# Substitutions in an antibody Fv against an immunity protein 30 domain

The target was an immunity protein 30 domain-containing protein from Flavobacteriaceae.

Target sequence: MEKYLQPIKDFIKKNKEDLDETEFICLQYEVTDQMEADKIGFEAVESILKLMEENPLVEFGTPGPFTHFIENFYTEKQQDYINLVKQSVAEKPTIHTIWLLHRIINGSENEKATILIEILKSISKNTEIQQEIRDVANNFLEYQEKKD

Starting heavy (HC) and light (LC) chains, each numbered sequentially: VH: DVQLQESGPSLVKPSQTLSLTCSVTGDVKNSAIMSWIRKFPGNRLEYMGYVLTPSWKFYNPSLKSRISITRDTSKNQYYLDLNSVTTEDTATYYCANEELDYWGQGTLVTVSA VL: DIVLTQSPATLSVTPGNSVSLSCRASQSVRGYLHWYQQKSHESPRLLIKAATELLSGIPSRFSGSGSGTDFTLSINSVETEDFGMYFCQQNNNNLVTFGGGTKLEIK

Predicted starting complex, target first:
Amino acid sequence: MEKYLQPIKDFIKKNKEDLDETEFICLQYEVTDQMEADKIGFEAVESILKLMEENPLVEFGTPGPFTHFIENFYTEKQQDYINLVKQSVAEKPTIHTIWLLHRIINGSENEKATILIEILKSISKNTEIQQEIRDVANNFLEYQEKKD
Amino acid sequence: DVQLQESGPSLVKPSQTLSLTCSVTGDVKNSAIMSWIRKFPGNRLEYMGYVLTPSWKFYNPSLKSRISITRDTSKNQYYLDLNSVTTEDTATYYCANEELDYWGQGTLVTVSA
Amino acid sequence: DIVLTQSPATLSVTPGNSVSLSCRASQSVRGYLHWYQQKSHESPRLLIKAATELLSGIPSRFSGSGSGTDFTLSINSVETEDFGMYFCQQNNNNLVTFGGGTKLEIK
């Protein structure tokens, strides 16, 4: 996994103050195309989540190639995927991984969604977490309250 | 390239179910999620929802009691069912990918007695 | 729901002049705001992704700016093929919503 993600890490480090989104997304497509050609599977999920954890305020697209690559495993390895995203957000929340969790919440049945919403509540209440990250969690919590 | 094509009836009577099919051909990057959008007379656009799997889908809350979006991966087709339609459901219906950068041509559905 | 308010509703312009179209969100959508063009009898066409990213094949006279709640689509030196409807759209992973549109027409 390191050989696929190292170009992404280098790009983020080099462009830390002004990340060109067009170039960043194009690079992500090149990486996911290569991973697909090399038949990289579910093993990528944890590594991609770790990349996002290391860059907590970086937006990886709308939702972007990495998001689509890992979300494709929801079909075959649903519970394993949910567990990895859930654990990642609970331990090292980021603006993008909180969005991944909220996508799972929005696509899930009531009982599963209720359990996952508690993770967002925990983030919202934790004053040691950066305000920008907490604001994303709060926005999603407000949405879930109104849809109830 | 990706081609999306909506098909179904152009006229539906009130209280019936509106059923549409989206057929997908070509190389679909990011194609796992497919969305339905409608455009009302007067140019108002409404996002209706998406499907990825039977257990991972999203419906606009305003439609949630009436809408079903499903997928047949073997036919590469996506379906929209909207129950109990009224004249207010008259619109042009589009399917599109999640990023909404590939749209079908749209199909006008008129709900009239 | 996040309400997107576009202004003006109609904008009349002589070809060759430049224009700016406004989209205001009722709450922050961060950078998840996108711009579409729709001509008569056509499907919407994505012009600008993530507030500022010009899609491949879109003329460089189009540009986008803004973040949070206030966004602008700019067209430098409007051409006759640019007339039509323009919509903004947000996907801040609440409910996807669209603005009411701006009609760009010849003056």

All structures and binding outcomes below were predicted, and none was measured.

## 1. HC Glu98 to His, HC Glu99 to Asn

Both CDR-H3 glutamates lay against target Pro63 and His68, with HC Glu98 salt-bridging target Arg103 and HC Glu99 hydrogen-bonding His68. The mutant ranked worse, and the starting design remained the parent sequence. No reliable pose emerged, possibly because the charge pairing was lost.

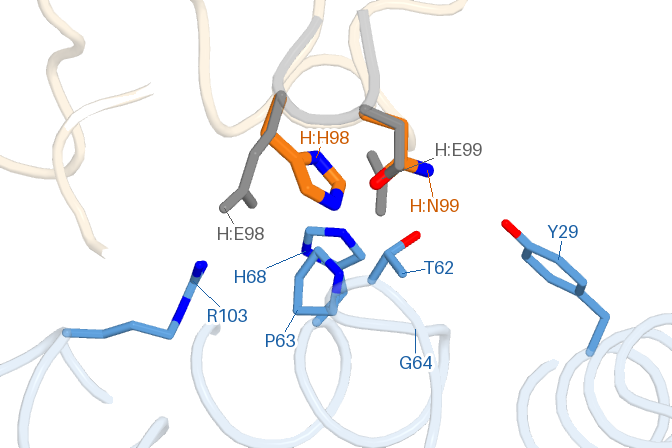
HC Glu98 to His and Glu99 to Asn overlaid near target His68 and Arg103 (old side chains gray, new orange, target blue). Dashes in these pictures mark polar contacts in a single prediction; the text counts only contacts that most of the models share.

## 2. HC Glu98 to Asp, LC Leu95 to Phe

HC Glu98 paired with target Arg103, while LC Leu95 in CDR-L3 touched target Tyr143. Predicted affinity was lower, and the binding geometry was uncertain. Aspartate retained the charge but may have lacked the reach.

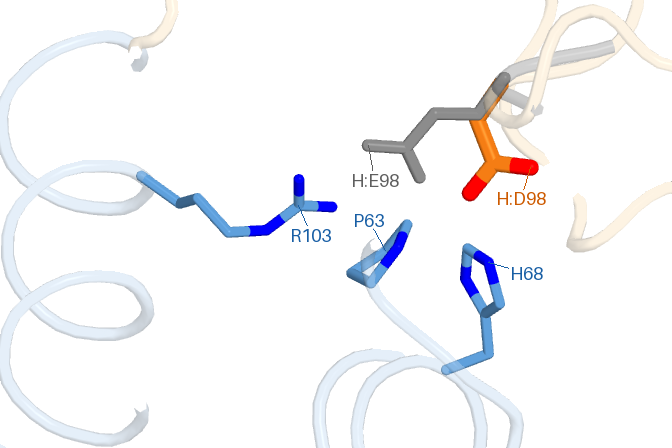
HC Glu98 to Asp overlaid near target Pro63, His68 and Arg103.

## 3. HC Asn30 to Lys, HC Ile33 to Leu, LC Arg30 to Lys

In CDR-H1, Asn30 contacted target His68, and Ile33 grazed target Glu71 and Arg103; LC Arg30 in CDR-L1 met target Val136. Predicted binding was reduced, with no dependable contacts to explain why.

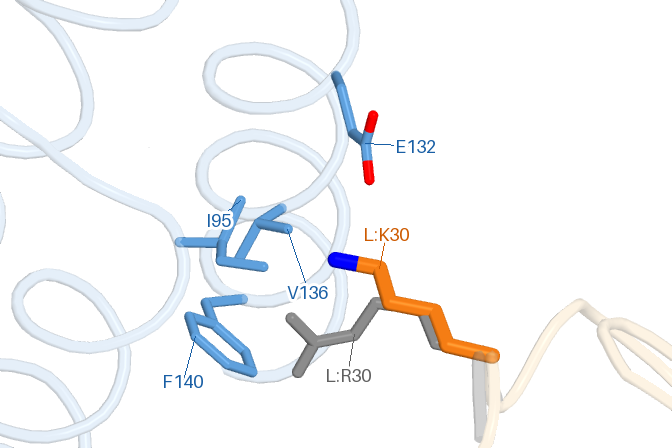
LC Arg30 to Lys overlaid near target Glu132 and Val136.

## 4. HC Trp56 to Asn, LC Lys49 to Leu

The CDR-H2 tryptophan covered target Glu71, Tyr74, Tyr81, Arg103 and Ile104, whereas the framework lysine brushed target Thr62. The combination was predicted to be damaging. The Fv could not be placed confidently, perhaps because a small amide could not replace a broad aromatic surface.

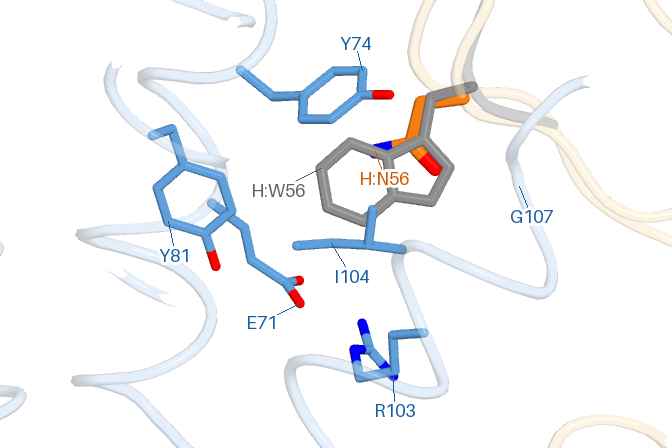
HC Trp56 to Asn overlaid near target Tyr74, Tyr81 and Ile104.

## 5. LC Asn91 to Asp, LC Leu95 to Glu

In CDR-L3, Asn91 hydrogen-bonded the backbone of target Thr62, and Leu95 rested on target Tyr143. This mutant ranked worse and lacked a trustworthy pose. Carboxylates, being costly to desolvate, may have suited these sites poorly.

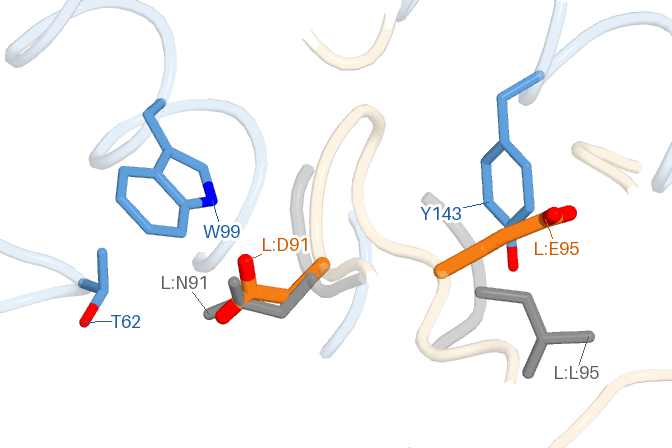
LC Asn91 to Asp and Leu95 to Glu overlaid near target Thr62 and Tyr143.

## 6. HC Trp56 to Phe, LC Asn93 to Phe, LC Asn94 to Asp

HC Trp56 occupied the patch around target Tyr74; in CDR-L3, Asn93 touched target Phe140 and Asn94 skimmed target His102. Predicted affinity was much higher, and this mutant became the parent sequence.

HC Phe56 retained target Glu71 and Tyr74, LC Phe93 spread across target Asn139, Phe140 and Tyr143, and LC Asp94 hydrogen-bonded target Asn106. LC Ile2 and Gln27 also reached the Asn139–Tyr143 helix. Aromatic packing there plausibly helped, although no substitution was tested alone.

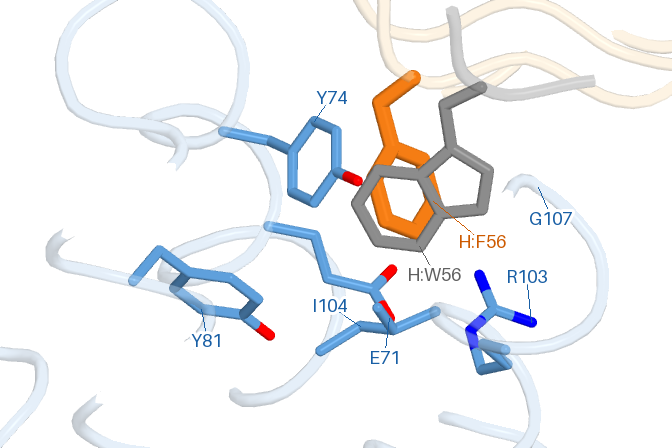
HC Trp56 to Phe beside target Glu71 and Tyr74.

## 7. HC Asn30 to Gly, HC Ser55 to Tyr, LC Asp94 to Glu

HC Asn30 now grazed target Glu36 and Asn72. Hydrogen bonds joined HC Ser55 in CDR-H2 to target Thr75 and Gln78, and LC Asp94 to target Asn106. Predicted binding was sharply reduced, leaving no credible pose. Larger side chains may have disrupted those bonds.

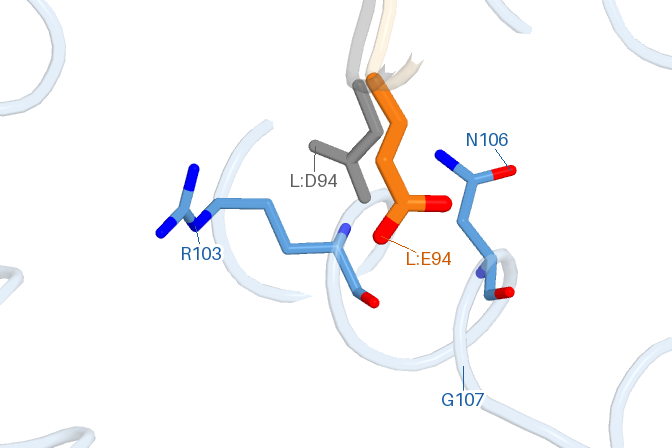
LC Asp94 to Glu overlaid near target Arg103 and Asn106.

## 8. HC Ile33 to Val, HC Pro54 to Val, HC Ser55 to Phe

HC Ile33 contacted target His68, while HC Pro54 brushed target Thr75, a hydrogen-bond partner of HC Ser55. The mutant ranked far worse. HC Phe55 met target Tyr74 in a shifted pose, the valines made little contact, and the HC Glu98 salt bridge broke. The ring may have displaced the Fv.

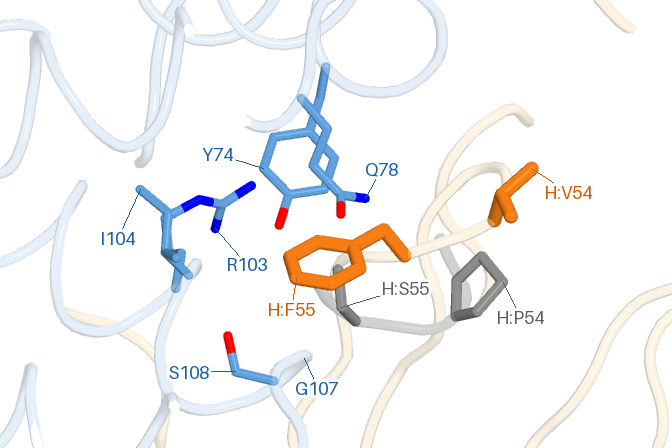
HC Ser55 to Phe and Pro54 to Val near target Tyr74 and Gln78, with the parent overlaid on the new pose.

## 9. HC Phe56 to Tyr, LC Arg30 to Lys

HC Phe56 lay against target Glu71 and Tyr74, and LC Arg30 against target Val136. Predicted affinity was much lower. Without a reliable pose, the cost of these conservative substitutions remained unexplained.

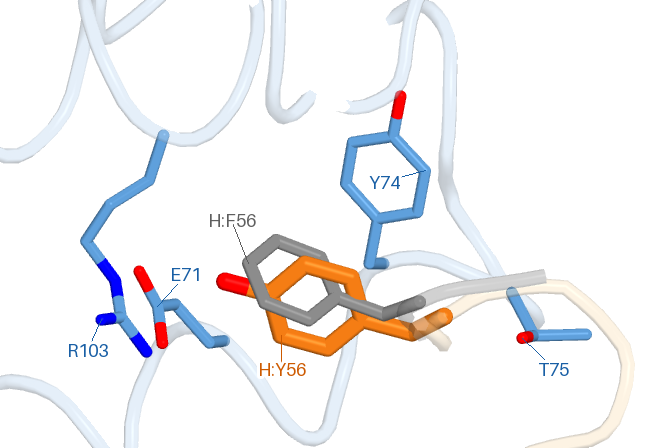
HC Phe56 to Tyr overlaid near target Glu71 and Tyr74.

## 10. HC Ile33 to Arg, LC Gly31 to Ser

HC Ile33 touched target His68; LC Gly31 in CDR-L1 had no consistent partner. Predicted binding was improved, and both substitutions entered the parent sequence. HC Arg33 only grazed target Glu71, LC Ser31 remained unengaged, and HC Phe56 gained target Arg103. Attraction to the acidic Glu71 may have helped, but the contacts offered little explanation.

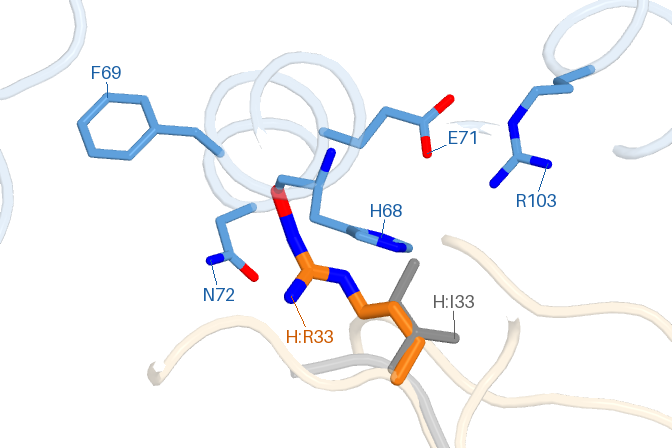
HC Ile33 to Arg beside target His68 and Glu71.

## 11. HC Thr53 to His, HC Pro54 to Ala

In CDR-H2, Thr53 contacted target Asn72 and hydrogen-bonded target Thr75, which HC Pro54 skimmed. The pair was predicted to be strongly damaging. HC His53 lost that bond, HC Ala54 made no lasting contact, and the pose moved, suggesting that the original loop shape had helped position the Fv.

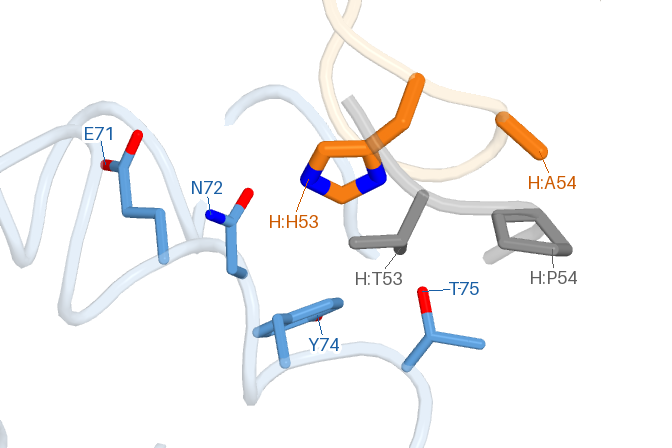
HC Thr53 to His and Pro54 to Ala beside target Asn72 and Thr75.

## 12. LC His34 to Leu, LC Glu53 to Asn

LC His34 in CDR-L1 touched target Thr62, and LC Glu53 in CDR-L2 abutted the like-charged target Glu21. The mutant ranked worse. LC Asn53 hydrogen-bonded Glu21, but LC Leu34, LC Asn91 and HC Glu99 lost their Thr62 contacts. Loosening that loop probably outweighed any relief of repulsion.

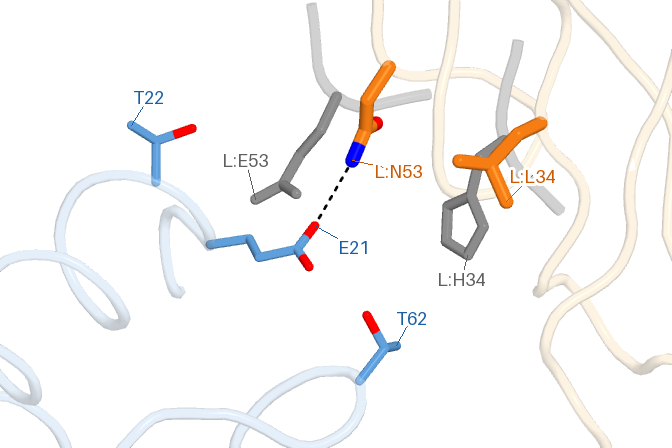
LC Glu53 to Asn and His34 to Leu beside target Glu21 and Thr62.

## 13. HC Glu99 to Thr, LC Ala50 to Tyr, LC Phe93 to Val

HC Glu99 held target Thr62, Pro63, Gly64 and His68. LC Ala50 in CDR-L2 brushed target Glu21 and Thr62, and LC Phe93 covered target Asn139, Phe140 and Tyr143. Predicted binding was greatly reduced. LC Tyr50 hydrogen-bonded Glu21, but HC Thr99 scarcely reached Thr62 and LC Val93 lost Asn139. Both smaller residues probably fell short.

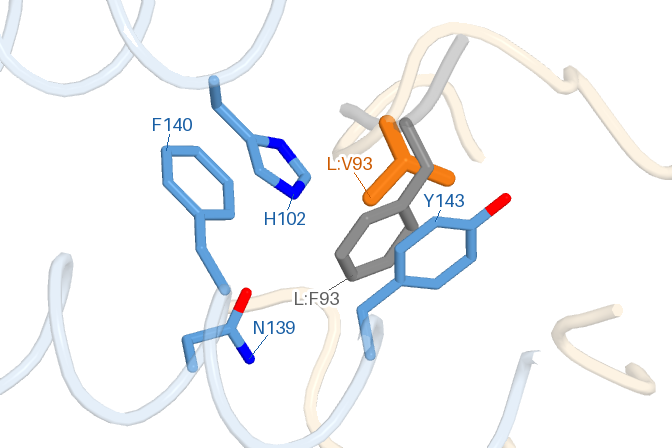
LC Phe93 to Val beside target Asn139, Phe140 and Tyr143.

## 14. HC Ser55 to Ile, LC Arg30 to Ala

HC Ser55 hydrogen-bonded target Thr75, and LC Arg30 leaned on target Val136. The mutant ranked far worse. Both interactions vanished, and LC Asn92 and Phe93 released target Asn139, suggesting a looser fit for both chains.

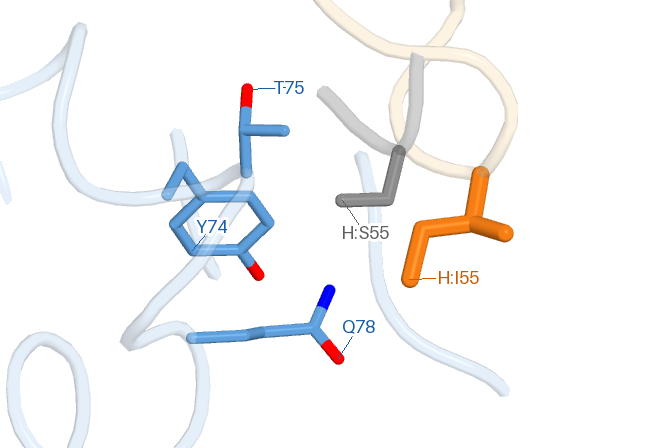
HC Ser55 to Ile beside target Thr75 and Gln78.

## 15. HC Arg33 to Ile, HC Phe56 to Tyr

HC Arg33 skimmed target Glu71, while HC Phe56 contacted target Glu71, Tyr74 and Arg103. Predicted affinity was far lower. HC Tyr56 hydrogen-bonded Glu71 and reached target Ile104, but HC Leu52, HC Glu99 and LC Gln27 lost contacts. Together with mutant 9, this suggested that the hydroxyl disturbed the fit, although it was never isolated.

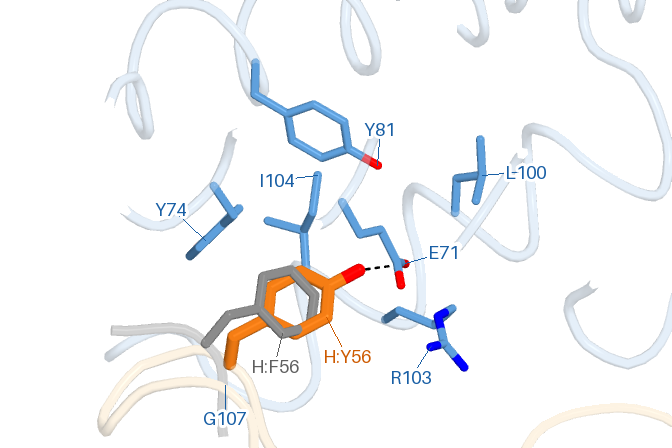
HC Phe56 to Tyr beside target Glu71, Tyr74 and Ile104.

## 16. LC Asn92 to Gln, LC Asp94 to Asn

In CDR-L3, Asn92 hydrogen-bonded target Asn139, and Asp94 touched target Asn106. These substitutions were predicted to be damaging. The LC Gln92 backbone bonded to target Trp99 and LC Asn94 to Asn106, while CDR-H3 lost contacts with target Gly64 and His68. Local gains may have come at that loop's expense.

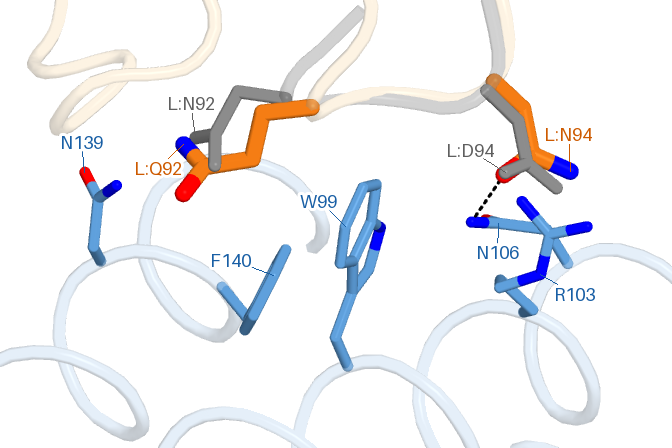
LC Asn92 to Gln and Asp94 to Asn beside target Trp99, Asn106 and Asn139.

## 17. HC Phe56 to Leu, LC Arg30 to Trp, LC Phe93 to Leu

HC Phe56 and LC Phe93 covered the patches around target Tyr74 and Phe140, respectively, and LC Arg30 met target Val136. The mutant ranked far worse, with its placement unresolved. Leucine may have been a poor replacement for flat rings, or tryptophan too bulky.

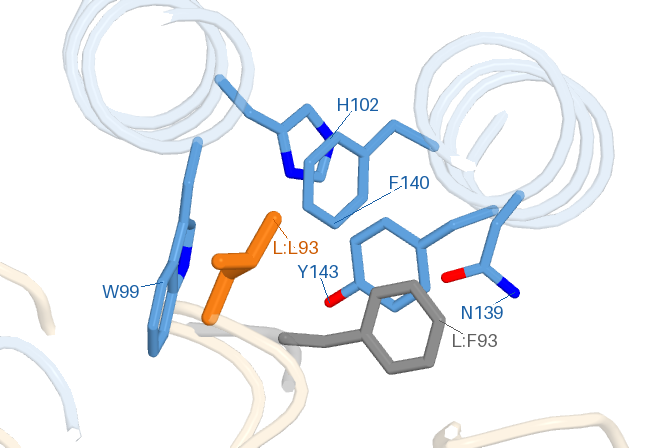
LC Phe93 to Leu overlaid near target Phe140 and Tyr143.

## What the predictions favored

Mutant 10 was best overall and ranked far better than the start. It carried HC Ile33 to Arg and Trp56 to Phe, with LC Gly31 to Ser, Asn93 to Phe and Asn94 to Asp.

Final sequences: VH: DVQLQESGPSLVKPSQTLSLTCSVTGDVKNSARMSWIRKFPGNRLEYMGYVLTPSFKFYNPSLKSRISITRDTSKNQYYLDLNSVTTEDTATYYCANEELDYWGQGTLVTVSA VL: DIVLTQSPATLSVTPGNSVSLSCRASQSVRSYLHWYQQKSHESPRLLIKAATELLSGIPSRFSGSGSGTDFTLSINSVETEDFGMYFCQQNNFDLVTFGGGTKLEIK

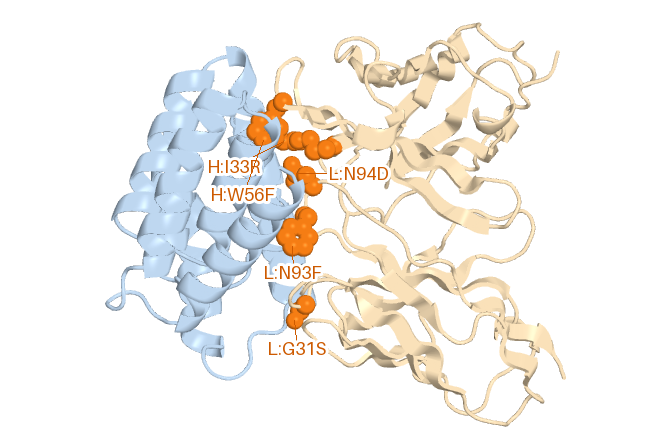
The final complex, with the target pale blue, the Fv pale orange and substituted side chains as orange spheres.

Because substitutions were always combined, preferences at single positions remained inferences. The predictions favored phenylalanine at HC 56, against target Glu71, Tyr74 and Arg103, and at LC 93, against target Asn139, Phe140 and Tyr143. They also favored long acidic side chains in CDR-H3, with HC Glu98 reaching target Arg103 and HC Glu99 reaching target Gly64 and His68.

Compact polar residues supported these contacts: HC Thr53 and Ser55 at target Thr75, LC His34 and Asn91 at target Thr62, LC Asn92 at target Asn139, and LC Asp94 at target Asn106. Arginine appeared preferable at HC 33 and LC 30. The predictions disfavored bulk at HC 53 or 55, tyrosine at HC 56, shorter residues at HC 98 or 99, and new hydrogen bonds that cost contact with the target's Thr62–Gly64 loop.